# Designing an antibody Fv against a SnoaL-like protein

The target was a SnoaL-like domain-containing protein from Sphingomonadales.

Target (residues unprefixed): MTDRYADKPFLRLLDSYVLDAIGHLDAANQQWLISAEPSFRHQFGGEGGWREIVRQRMQFPPGMDAAIVETWEKGRVRYREGTGEEADPVAFANTFVDTNFPH

Starting Fv (heavy chain H:, light chain L:, each numbered sequentially): VH: QVQLVQSGAEVKKPGASVKVSCKAFGYTFEDVFIHWVRQAPGQGLEWVGWINPKNGKTNYAQKFQGRVTMTRDTSISTAYMELSRLRSDDTAVYYCARDLYLSYAFHIWGQGTMVTVSS VL: DIQMTQSPSSVSASVGDRVTIACRASESIDDDLNWYQQRPGKAPQLLIYAASRLKSGVPSRFSGSGSGTDFTLTINSLQPEDFATYYCQQNLRLPLTFGGGTKLEIK

The two are predicted to dock like this:
Amino acid sequence: MTDRYADKPFLRLLDSYVLDAIGHLDAANQQWLISAEPSFRHQFGGEGGWREIVRQRMQFPPGMDAAIVETWEKGRVRYREGTGEEADPVAFANTFVDTNFPH
Amino acid sequence: QVQLVQSGAEVKKPGASVKVSCKAFGYTFEDVFIHWVRQAPGQGLEWVGWINPKNGKTNYAQKFQGRVTMTRDTSISTAYMELSRLRSDDTAVYYCARDLYLSYAFHIWGQGTMVTVSS
Amino acid sequence: DIQMTQSPSSVSASVGDRVTIACRASESIDDDLNWYQQRPGKAPQLLIYAASRLKSGVPSRFSGSGSGTDFTLTINSLQPEDFATYYCQQNLRLPLTFGGGTKLEIK
Repeated sequence: MTDRYADKPFLRLLDSYVLDAIGHLDAANQQWLISAEPSFRHQFGGEGGWREIVRQRMQFPPGMDAAIVETWEKGRVRYREGTGEEADPVAFANTFVDTNFPH
Repeated sequence: QVQLVQSGAEVKKPGASVKVSCKAFGYTFEDVFIHWVRQAPGQGLEWVGWINPKNGKTNYAQKFQGRVTMTRDTSISTAYMELSRLRSDDTAVYYCARDLYLSYAFHIWGQGTMVTVSS
Repeated sequence: DIQMTQSPSSVSASVGDRVTIACRASESIDDDLNWYQQRPGKAPQLLIYAASRLKSGVPSRFSGSGSGTDFTLTINSLQPEDFATYYCQQNLRLPLTFGGGTKLEIK
């Protein structure tokens, strides 16, 4: 299995941003991201927490979080209706990032 | 880069079958459904169906039920659409398209495969 | 099945014009409406989803509005690359259905 984040530290922040927006970023990852915020500010520029670093570097328009949540909620319902199974939030986040954000 | 690359144009006679391929790049093939959409010359877009590459489940538009078969080979990240008992009004460009995790909005499209059915 | 009706079927316009394209659903689809652009000889490309949300990278001169049954795509300050055919598509439920298209031509 290929390591998705090999030599791509910003990609981890992007996936985490989407996971956090939809309420599926686990506590261990949140704690690690917060603890690494000084390193992220050094590497990527910007101010504030890791989420603000992502917004600023990506120049997200207003309403990006709402768009992510709406896309997830609609997709999740349709996934269950179409397959009888629950959607995987990690697969969603990876797909959303790969489709919408250059990285 | 996320992209879908389709097989080349096909010319078929009525009654034959055609199988179009769609190879995925730049993402985890099993995570996202592949849809097929066709467009007759000078005409609009028509949804044919979808396949879930993870488990092979499909959903076909009723008009194609019994004539279309969608499959995939996860080892080469490739989806297939086979249409049988071809008739002249099946002449169309066939697109594969990827939605965003069953959003039913087609963010990524293949380049299209022209299928011509003529005597 | 949900029928999607677009109007007009074609429109002629000049660079810099404001163009409005209408799409009507045969029943309420809330905001489950997408817009696509198709240039001659090319695959369609998603412009707008959820009636009004621009896909990443789409210029801000494109906007979508509406909910329920009546929807509008607007192009402000038309550019040469905008001459194409535009399709609406409902994504409330299967089978997914498209409008008949609106061809935007240079005057």

All structures and binding outcomes here were computed, and none was measured in an experiment.

## Trial 1

L:S56N/L:N91W was expected to weaken binding, so the starting design remained the baseline. L:Ser56 had hydrogen-bonded to the Asn100 backbone, and the L:Asn91 backbone to Arg78. Bulky tryptophan may have crowded Arg78, but the variant could not be placed reliably, leaving the cause uncertain.

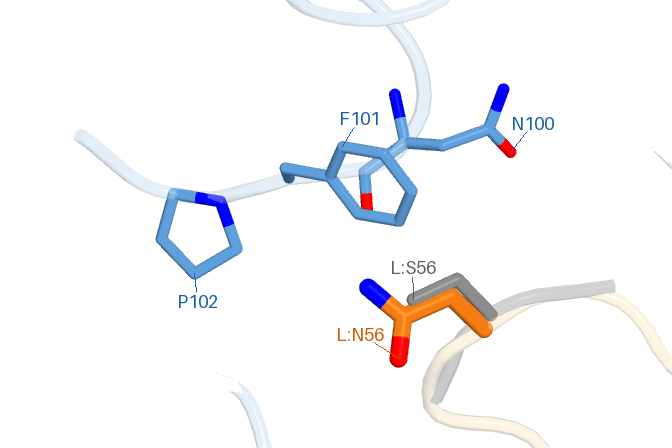
L:S56N, overlaid on the earlier pose near Asn100, with the old side chain gray, the new orange and target residues blue. Dashes in these pictures mark polar contacts in a single prediction; the discussion ignores those that don't recur across predictions.

## Trial 2

With H:Y101N/L:N91G, predicted binding came out about equal to the baseline, which stood. H:Tyr101, in CDR-H3, had packed against Tyr79, Ala87, Ala91 and Phe92 and hydrogen-bonded to the Asp88 backbone; asparagine reached only Gly75. L:Gly91 kept the backbone bond to Arg78, which needed no side chain. The contacts did not explain why losing the ring cost so little.

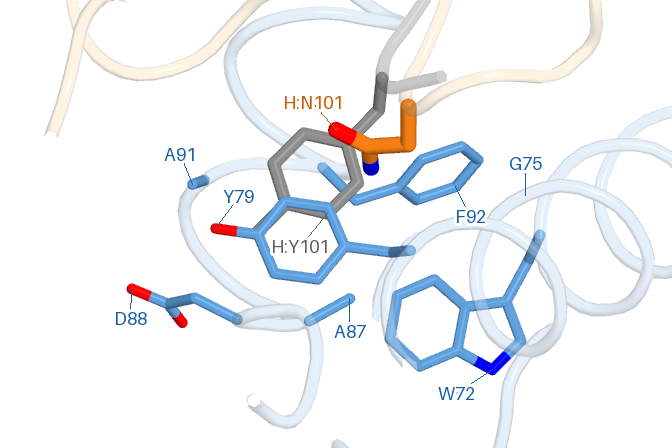
H:Y101N among Gly75, Tyr79, Asp88 and Phe92.

## Trial 3

L:D32E seemed inconsequential for modelled binding and was not kept. The longer CDR-L1 acid preserved the salt bridges to Lys74 and Arg78 and added packing against Lys74, while heavy-chain contacts with Ala91 and Thr99 lapsed. Charge probably mattered more here than length.

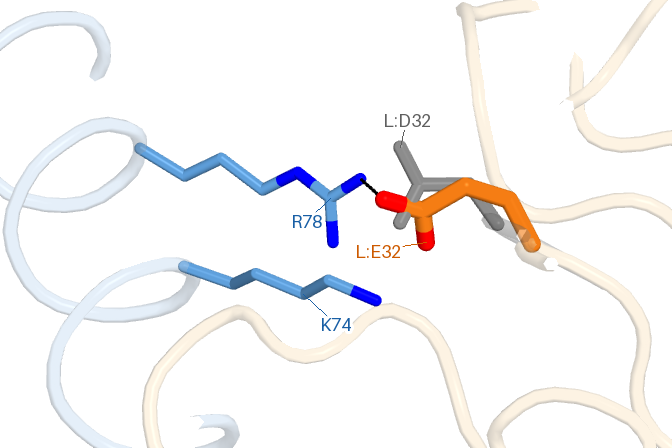
L:D32E beside Lys74 and Arg78.

## Trial 4

Next came H:Y101F/L:L92R. Predicted affinity improved, making this the baseline. H:Phe101 lost the hydrogen bond to Asp88 but kept its ring against the largely nonpolar Tyr79, Ala87, Ala91 and Phe92. L:Arg92, like the leucine before it, only grazed Arg78. Neither change could be credited alone.

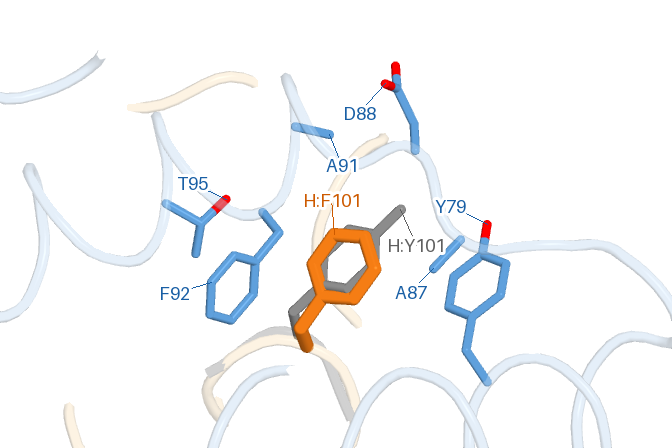
H:Y101F among Tyr79, Ala87, Asp88, Ala91 and Phe92.

## Trial 5

The computed affinity of H:L100I/H:L102E came out even with the baseline, and neither change was retained. H:Ile100 stayed against Thr71 and Phe96, exchanging Thr95 for Phe92 and Thr99. H:Glu102 lay against Arg78 and Tyr79 as leucine had, and H:Trp50 gained Gly82. Largely preserved packing probably explained the tie.

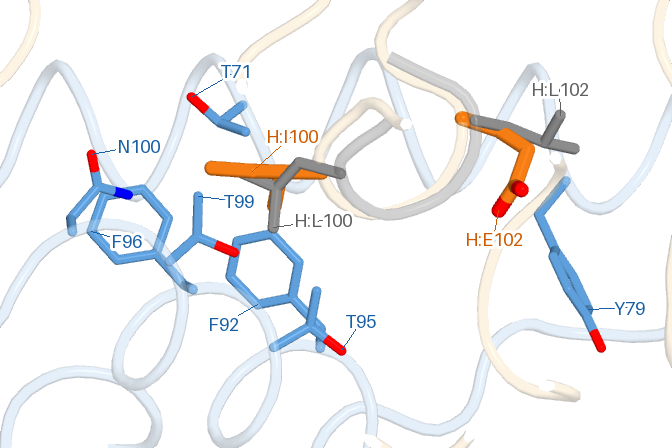
H:L100I/H:L102E near Thr71, Tyr79, Phe92 and Phe96.

## Trial 6

H:L102F/L:K55L was expected to weaken binding greatly and was discarded. H:Phe102 kept Tyr79 but traded Arg78 for Gly75. Meanwhile H:Leu100 lost Thr95 and Phe96, and H:Phe101 lost Tyr79, suggesting that the larger ring displaced CDR-H3. The light-chain change removed only a faint contact with Asn100, though it may have contributed.

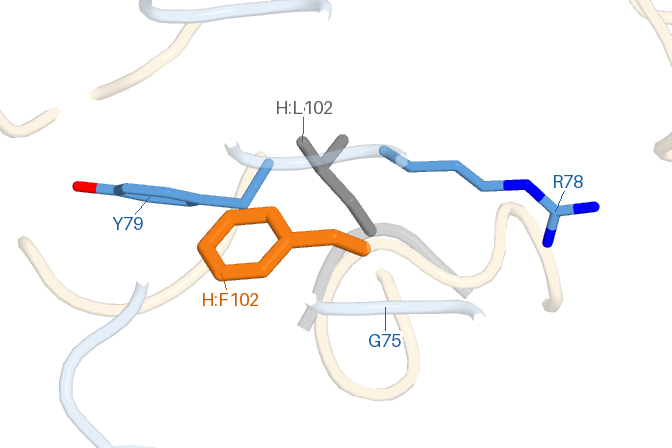
H:L102F beside Gly75, Arg78 and Tyr79.

## Trial 7

With H:D31T/L:R53I, predicted binding came out far weaker, and the baseline held. H:Asp31 had rested on Ala91, while L:Arg53, in CDR-L2, had touched Ala67 and formed a salt bridge with Glu70. Isoleucine could not supply that charge, a plausible cost, although no dependable structure emerged.

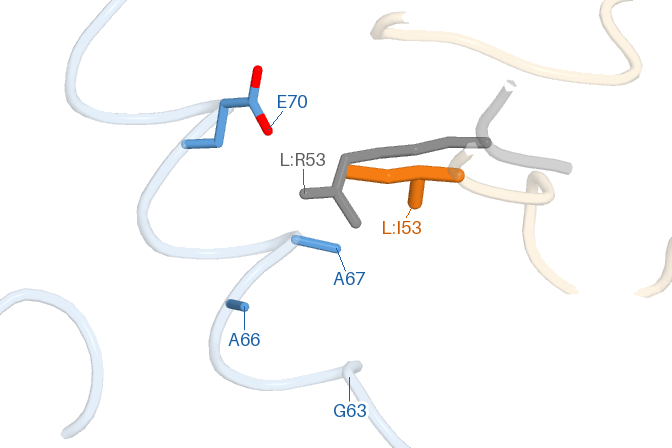
L:R53I near Ala67 and Glu70.

## Trial 8

H:K54V appeared strongly unfavorable to modelled binding and was dropped. This CDR-H2 lysine had merely brushed Tyr79, and valine made no lasting contact. The contacts did not explain so large a loss; altered charge or loop shape might have been responsible.

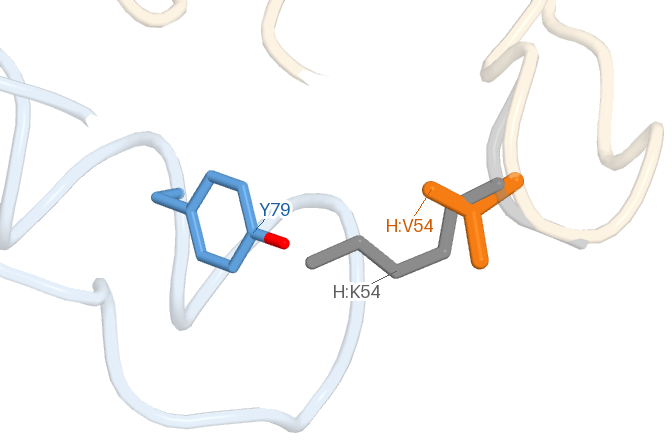
H:K54V near Tyr79.

## Trial 9

The next pair was H:N52L/H:L102H. Predicted affinity rose, and both changes entered the baseline. H:Asn52 had scarcely reached Thr83, whereas leucine packed against Tyr79. H:His102 also met Tyr79, exchanging Arg78 for Gly75. H:Trp50 gained Gly82 and H:Lys57 gained Thr83, while H:Phe33 lost Thr83 and H:Phe101 lost Tyr79. Together, a nonpolar side chain and a compact ring may have fitted better around the target's tyrosine.

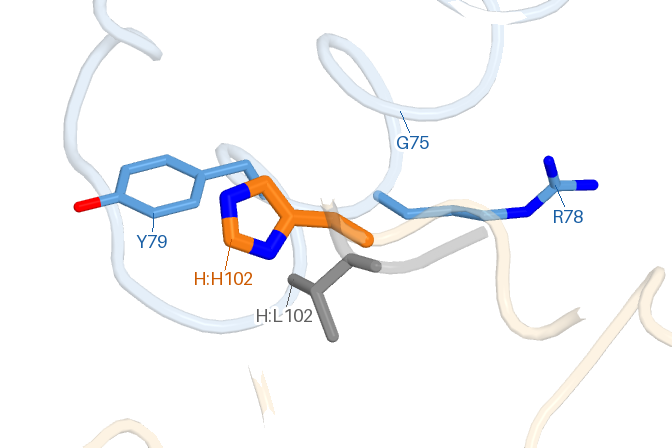
H:L102H beside Gly75, Arg78 and Tyr79.

## Trial 10

Set against the baseline, the computed affinity of H:F101Y came out even, so phenylalanine stayed. Both rings contacted Trp72, Ala87, Ala91, Phe92 and Thr95. Tyrosine restored the bond to the Asp88 backbone, which perhaps only repaid the cost of removing its hydroxyl from water.

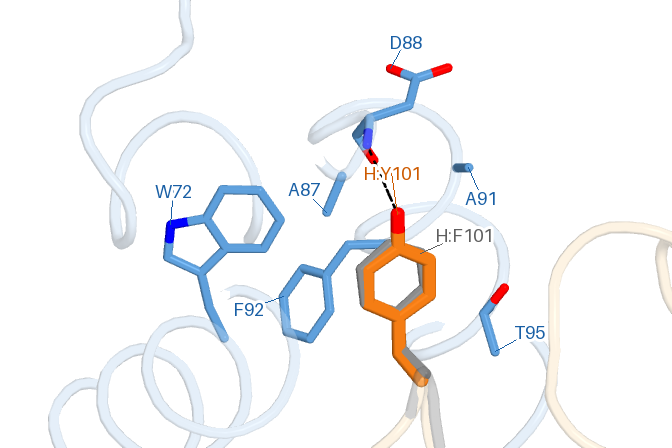
H:F101Y among Trp72, Asp88, Phe92 and Thr95.

## Trial 11

H:F101V/H:H102K was predicted to weaken binding sharply and was rejected. Of the phenylalanine's partners, H:Val101 retained only Phe92. H:Lys102 kept Tyr79 but left Gly75 for Arg78, and H:Ile108 lost Thr99. Reduced packing, neighboring positive charges or both could have accounted for the decline.

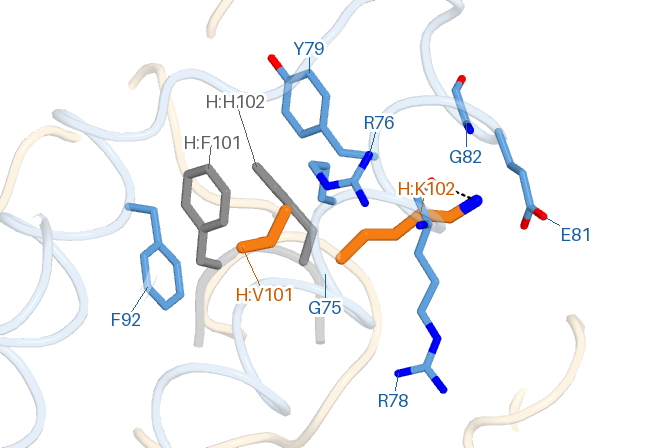
H:F101V/H:H102K near Gly75, Arg78, Tyr79 and Phe92.

## Trial 12

With H:S103V/L:D31L, modelled binding came out weaker than for the baseline, which remained. H:Ser103 had only skimmed Gly75 and Arg78; valine packed against Thr71 and Lys74 and bonded to Arg78 through its backbone. Replacing L:Asp31 removed a like-charge approach to Glu70 but also a salt bridge to Lys74. That loss, with H:Phe33 leaving Tyr79 and H:Ile108 leaving Thr99, may have outweighed the gains.

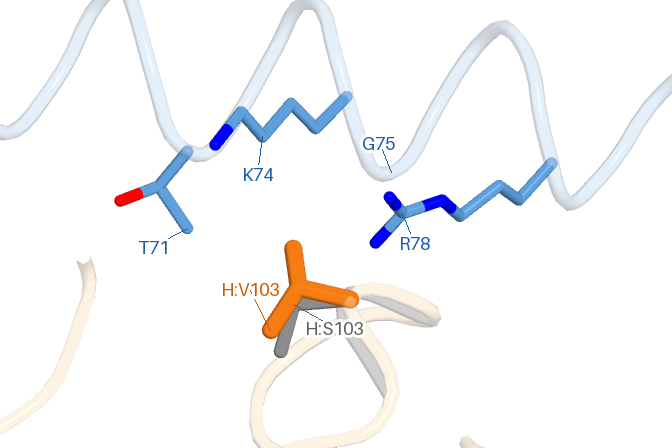
H:S103V among Thr71, Lys74, Gly75 and Arg78.

## Trial 13

H:K57Q/H:I108T seemed to make little difference to predicted binding and was not adopted. H:Gln57 touched Thr83 as lysine had. H:Thr108 gave up isoleucine's contact with Thr99, possibly offset by new packing of H:Arg98 against Thr99 and H:Phe33 against Thr83.

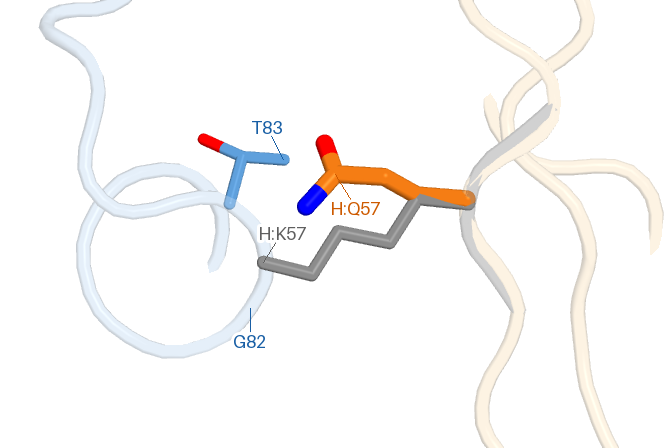
H:K57Q beside Gly82 and Thr83.

## Trial 14

Then came H:H102L/H:H107G. Computed affinity worsened, and the baseline stood. H:Leu102 retained histidine's partners, Gly75 and Tyr79, but H:Gly107 lost Thr99, and H:Leu100 came away from Thr71, Thr95 and Phe96. Flexible glycine may have loosened CDR-H3, although its effect was not isolated.

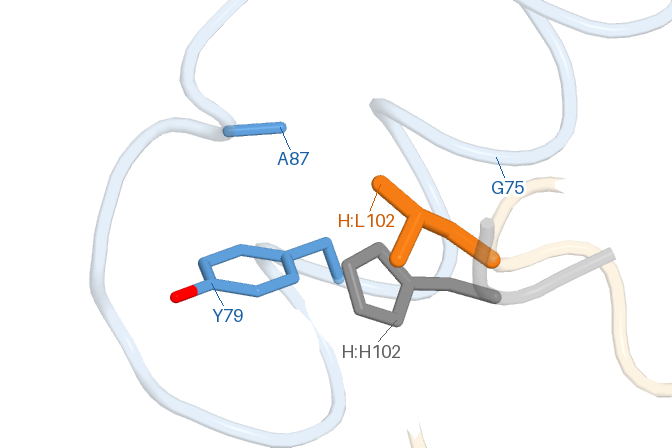
H:H102L near Gly75, Tyr79 and Ala87.

## Trial 15

The predicted affinity of H:S103T came out ahead, and this variant became the baseline. Where serine had hardly engaged Gly75 and Arg78, threonine packed against Thr71, and H:Lys57 also gained Gly82. The added methyl probably filled a small gap against the helix. Valine had likewise reached Thr71, so its accompanying change may have masked a benefit.

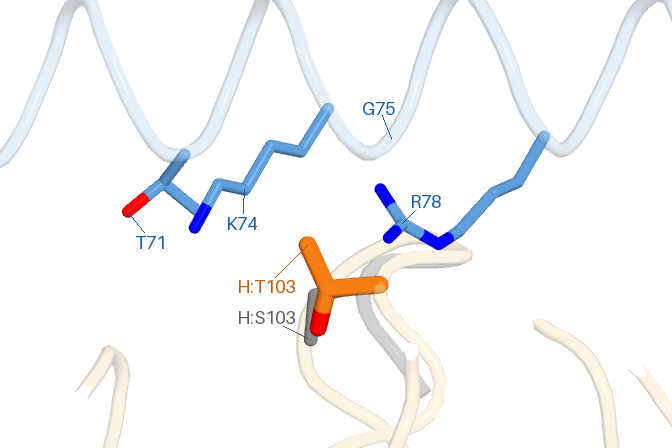
H:S103T among Thr71, Lys74, Gly75 and Arg78.

## Trial 16

L:D32Q/L:R92D was expected to weaken binding severely and was set aside. Neutral L:Gln32 touched Lys74 but lost aspartate's salt bridges to Lys74 and Arg78. L:Asp92, like arginine, stayed at the fringe of Arg78, so the relocated negative charge apparently could not substitute. H:Thr103 gained a backbone bond to Arg78, while H:Phe33 lost Tyr79.

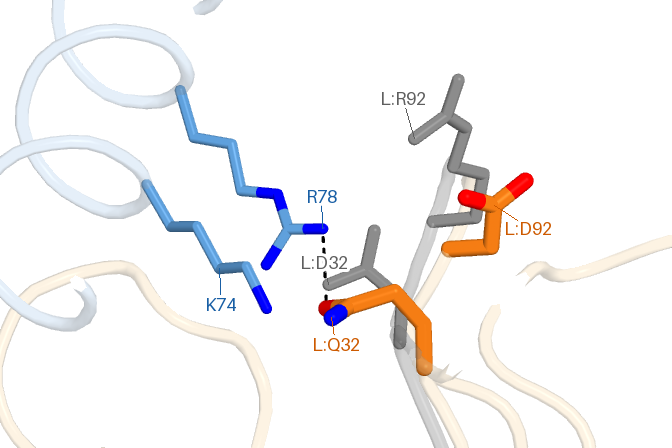
L:D32Q/L:R92D near Lys74 and Arg78.

## Trial 17

With H:K57N/H:L100S, predicted binding came out weaker, and neither change was kept. H:Asn57 only brushed Gly82 and Thr83, where lysine had packed. Small, polar H:Ser100 lost leucine's contacts with Thr71, Thr95, Phe96 and Thr99. H:Phe101 took over much of that surface but left Trp72 and Ala87, suggesting that one ring could not cover both patches.

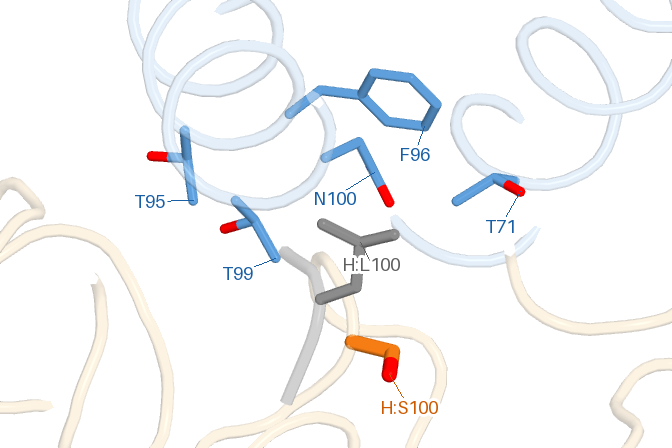
H:L100S near Thr71, Thr95, Phe96 and Thr99.

## The final design

The best design carried H:N52L/H:Y101F/H:L102H/H:S103T/L:L92R. It was predicted to bind far better than the starting Fv, through a confidently modelled interface.

Final Fv: VH: QVQLVQSGAEVKKPGASVKVSCKAFGYTFEDVFIHWVRQAPGQGLEWVGWILPKNGKTNYAQKFQGRVTMTRDTSISTAYMELSRLRSDDTAVYYCARDLFHTYAFHIWGQGTMVTVSS VL: DIQMTQSPSSVSASVGDRVTIACRASESIDDDLNWYQQRPGKAPQLLIYAASRLKSGVPSRFSGSGSGTDFTLTINSLQPEDFATYYCQQNRRLPLTFGGGTKLEIK

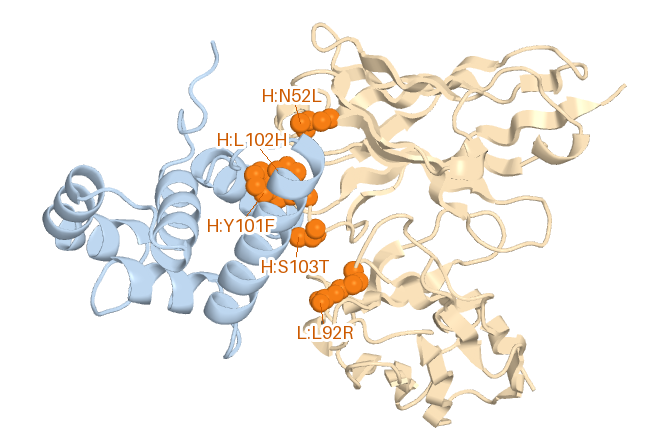
The final complex, with the target pale blue, the binder pale orange and the changed side chains as orange spheres.

## What this target wants

The predictions favored a CDR-H3 fitted closely to the target's helices: leucine or isoleucine at H:100 against Thr71 and Phe96, and phenylalanine or tyrosine at H:101 against Trp72, Ala91 and Phe92, although asparagine was tolerated there in one early pair. H:Thr103 against Thr71 was the only gain traced to a single change. H:Leu52 and H:His102 were favored together around Tyr79.

On the light chain, the predictions favored complementary charge: an acid of either length at L:32 for Lys74 and Arg78, L:Asp31 for Lys74, and L:Arg53 for Glu70.

They disfavored neutralizing those charges, shrinking to H:Ser100, H:Val101 or H:Gly107, placing phenylalanine or lysine at H:102, and combining L:Asn56 with L:Trp91, though all these warnings came from paired changes. Valine in place of H:Lys54 was strongly disfavored on its own, so even a residue with little target contact was not necessarily free to change.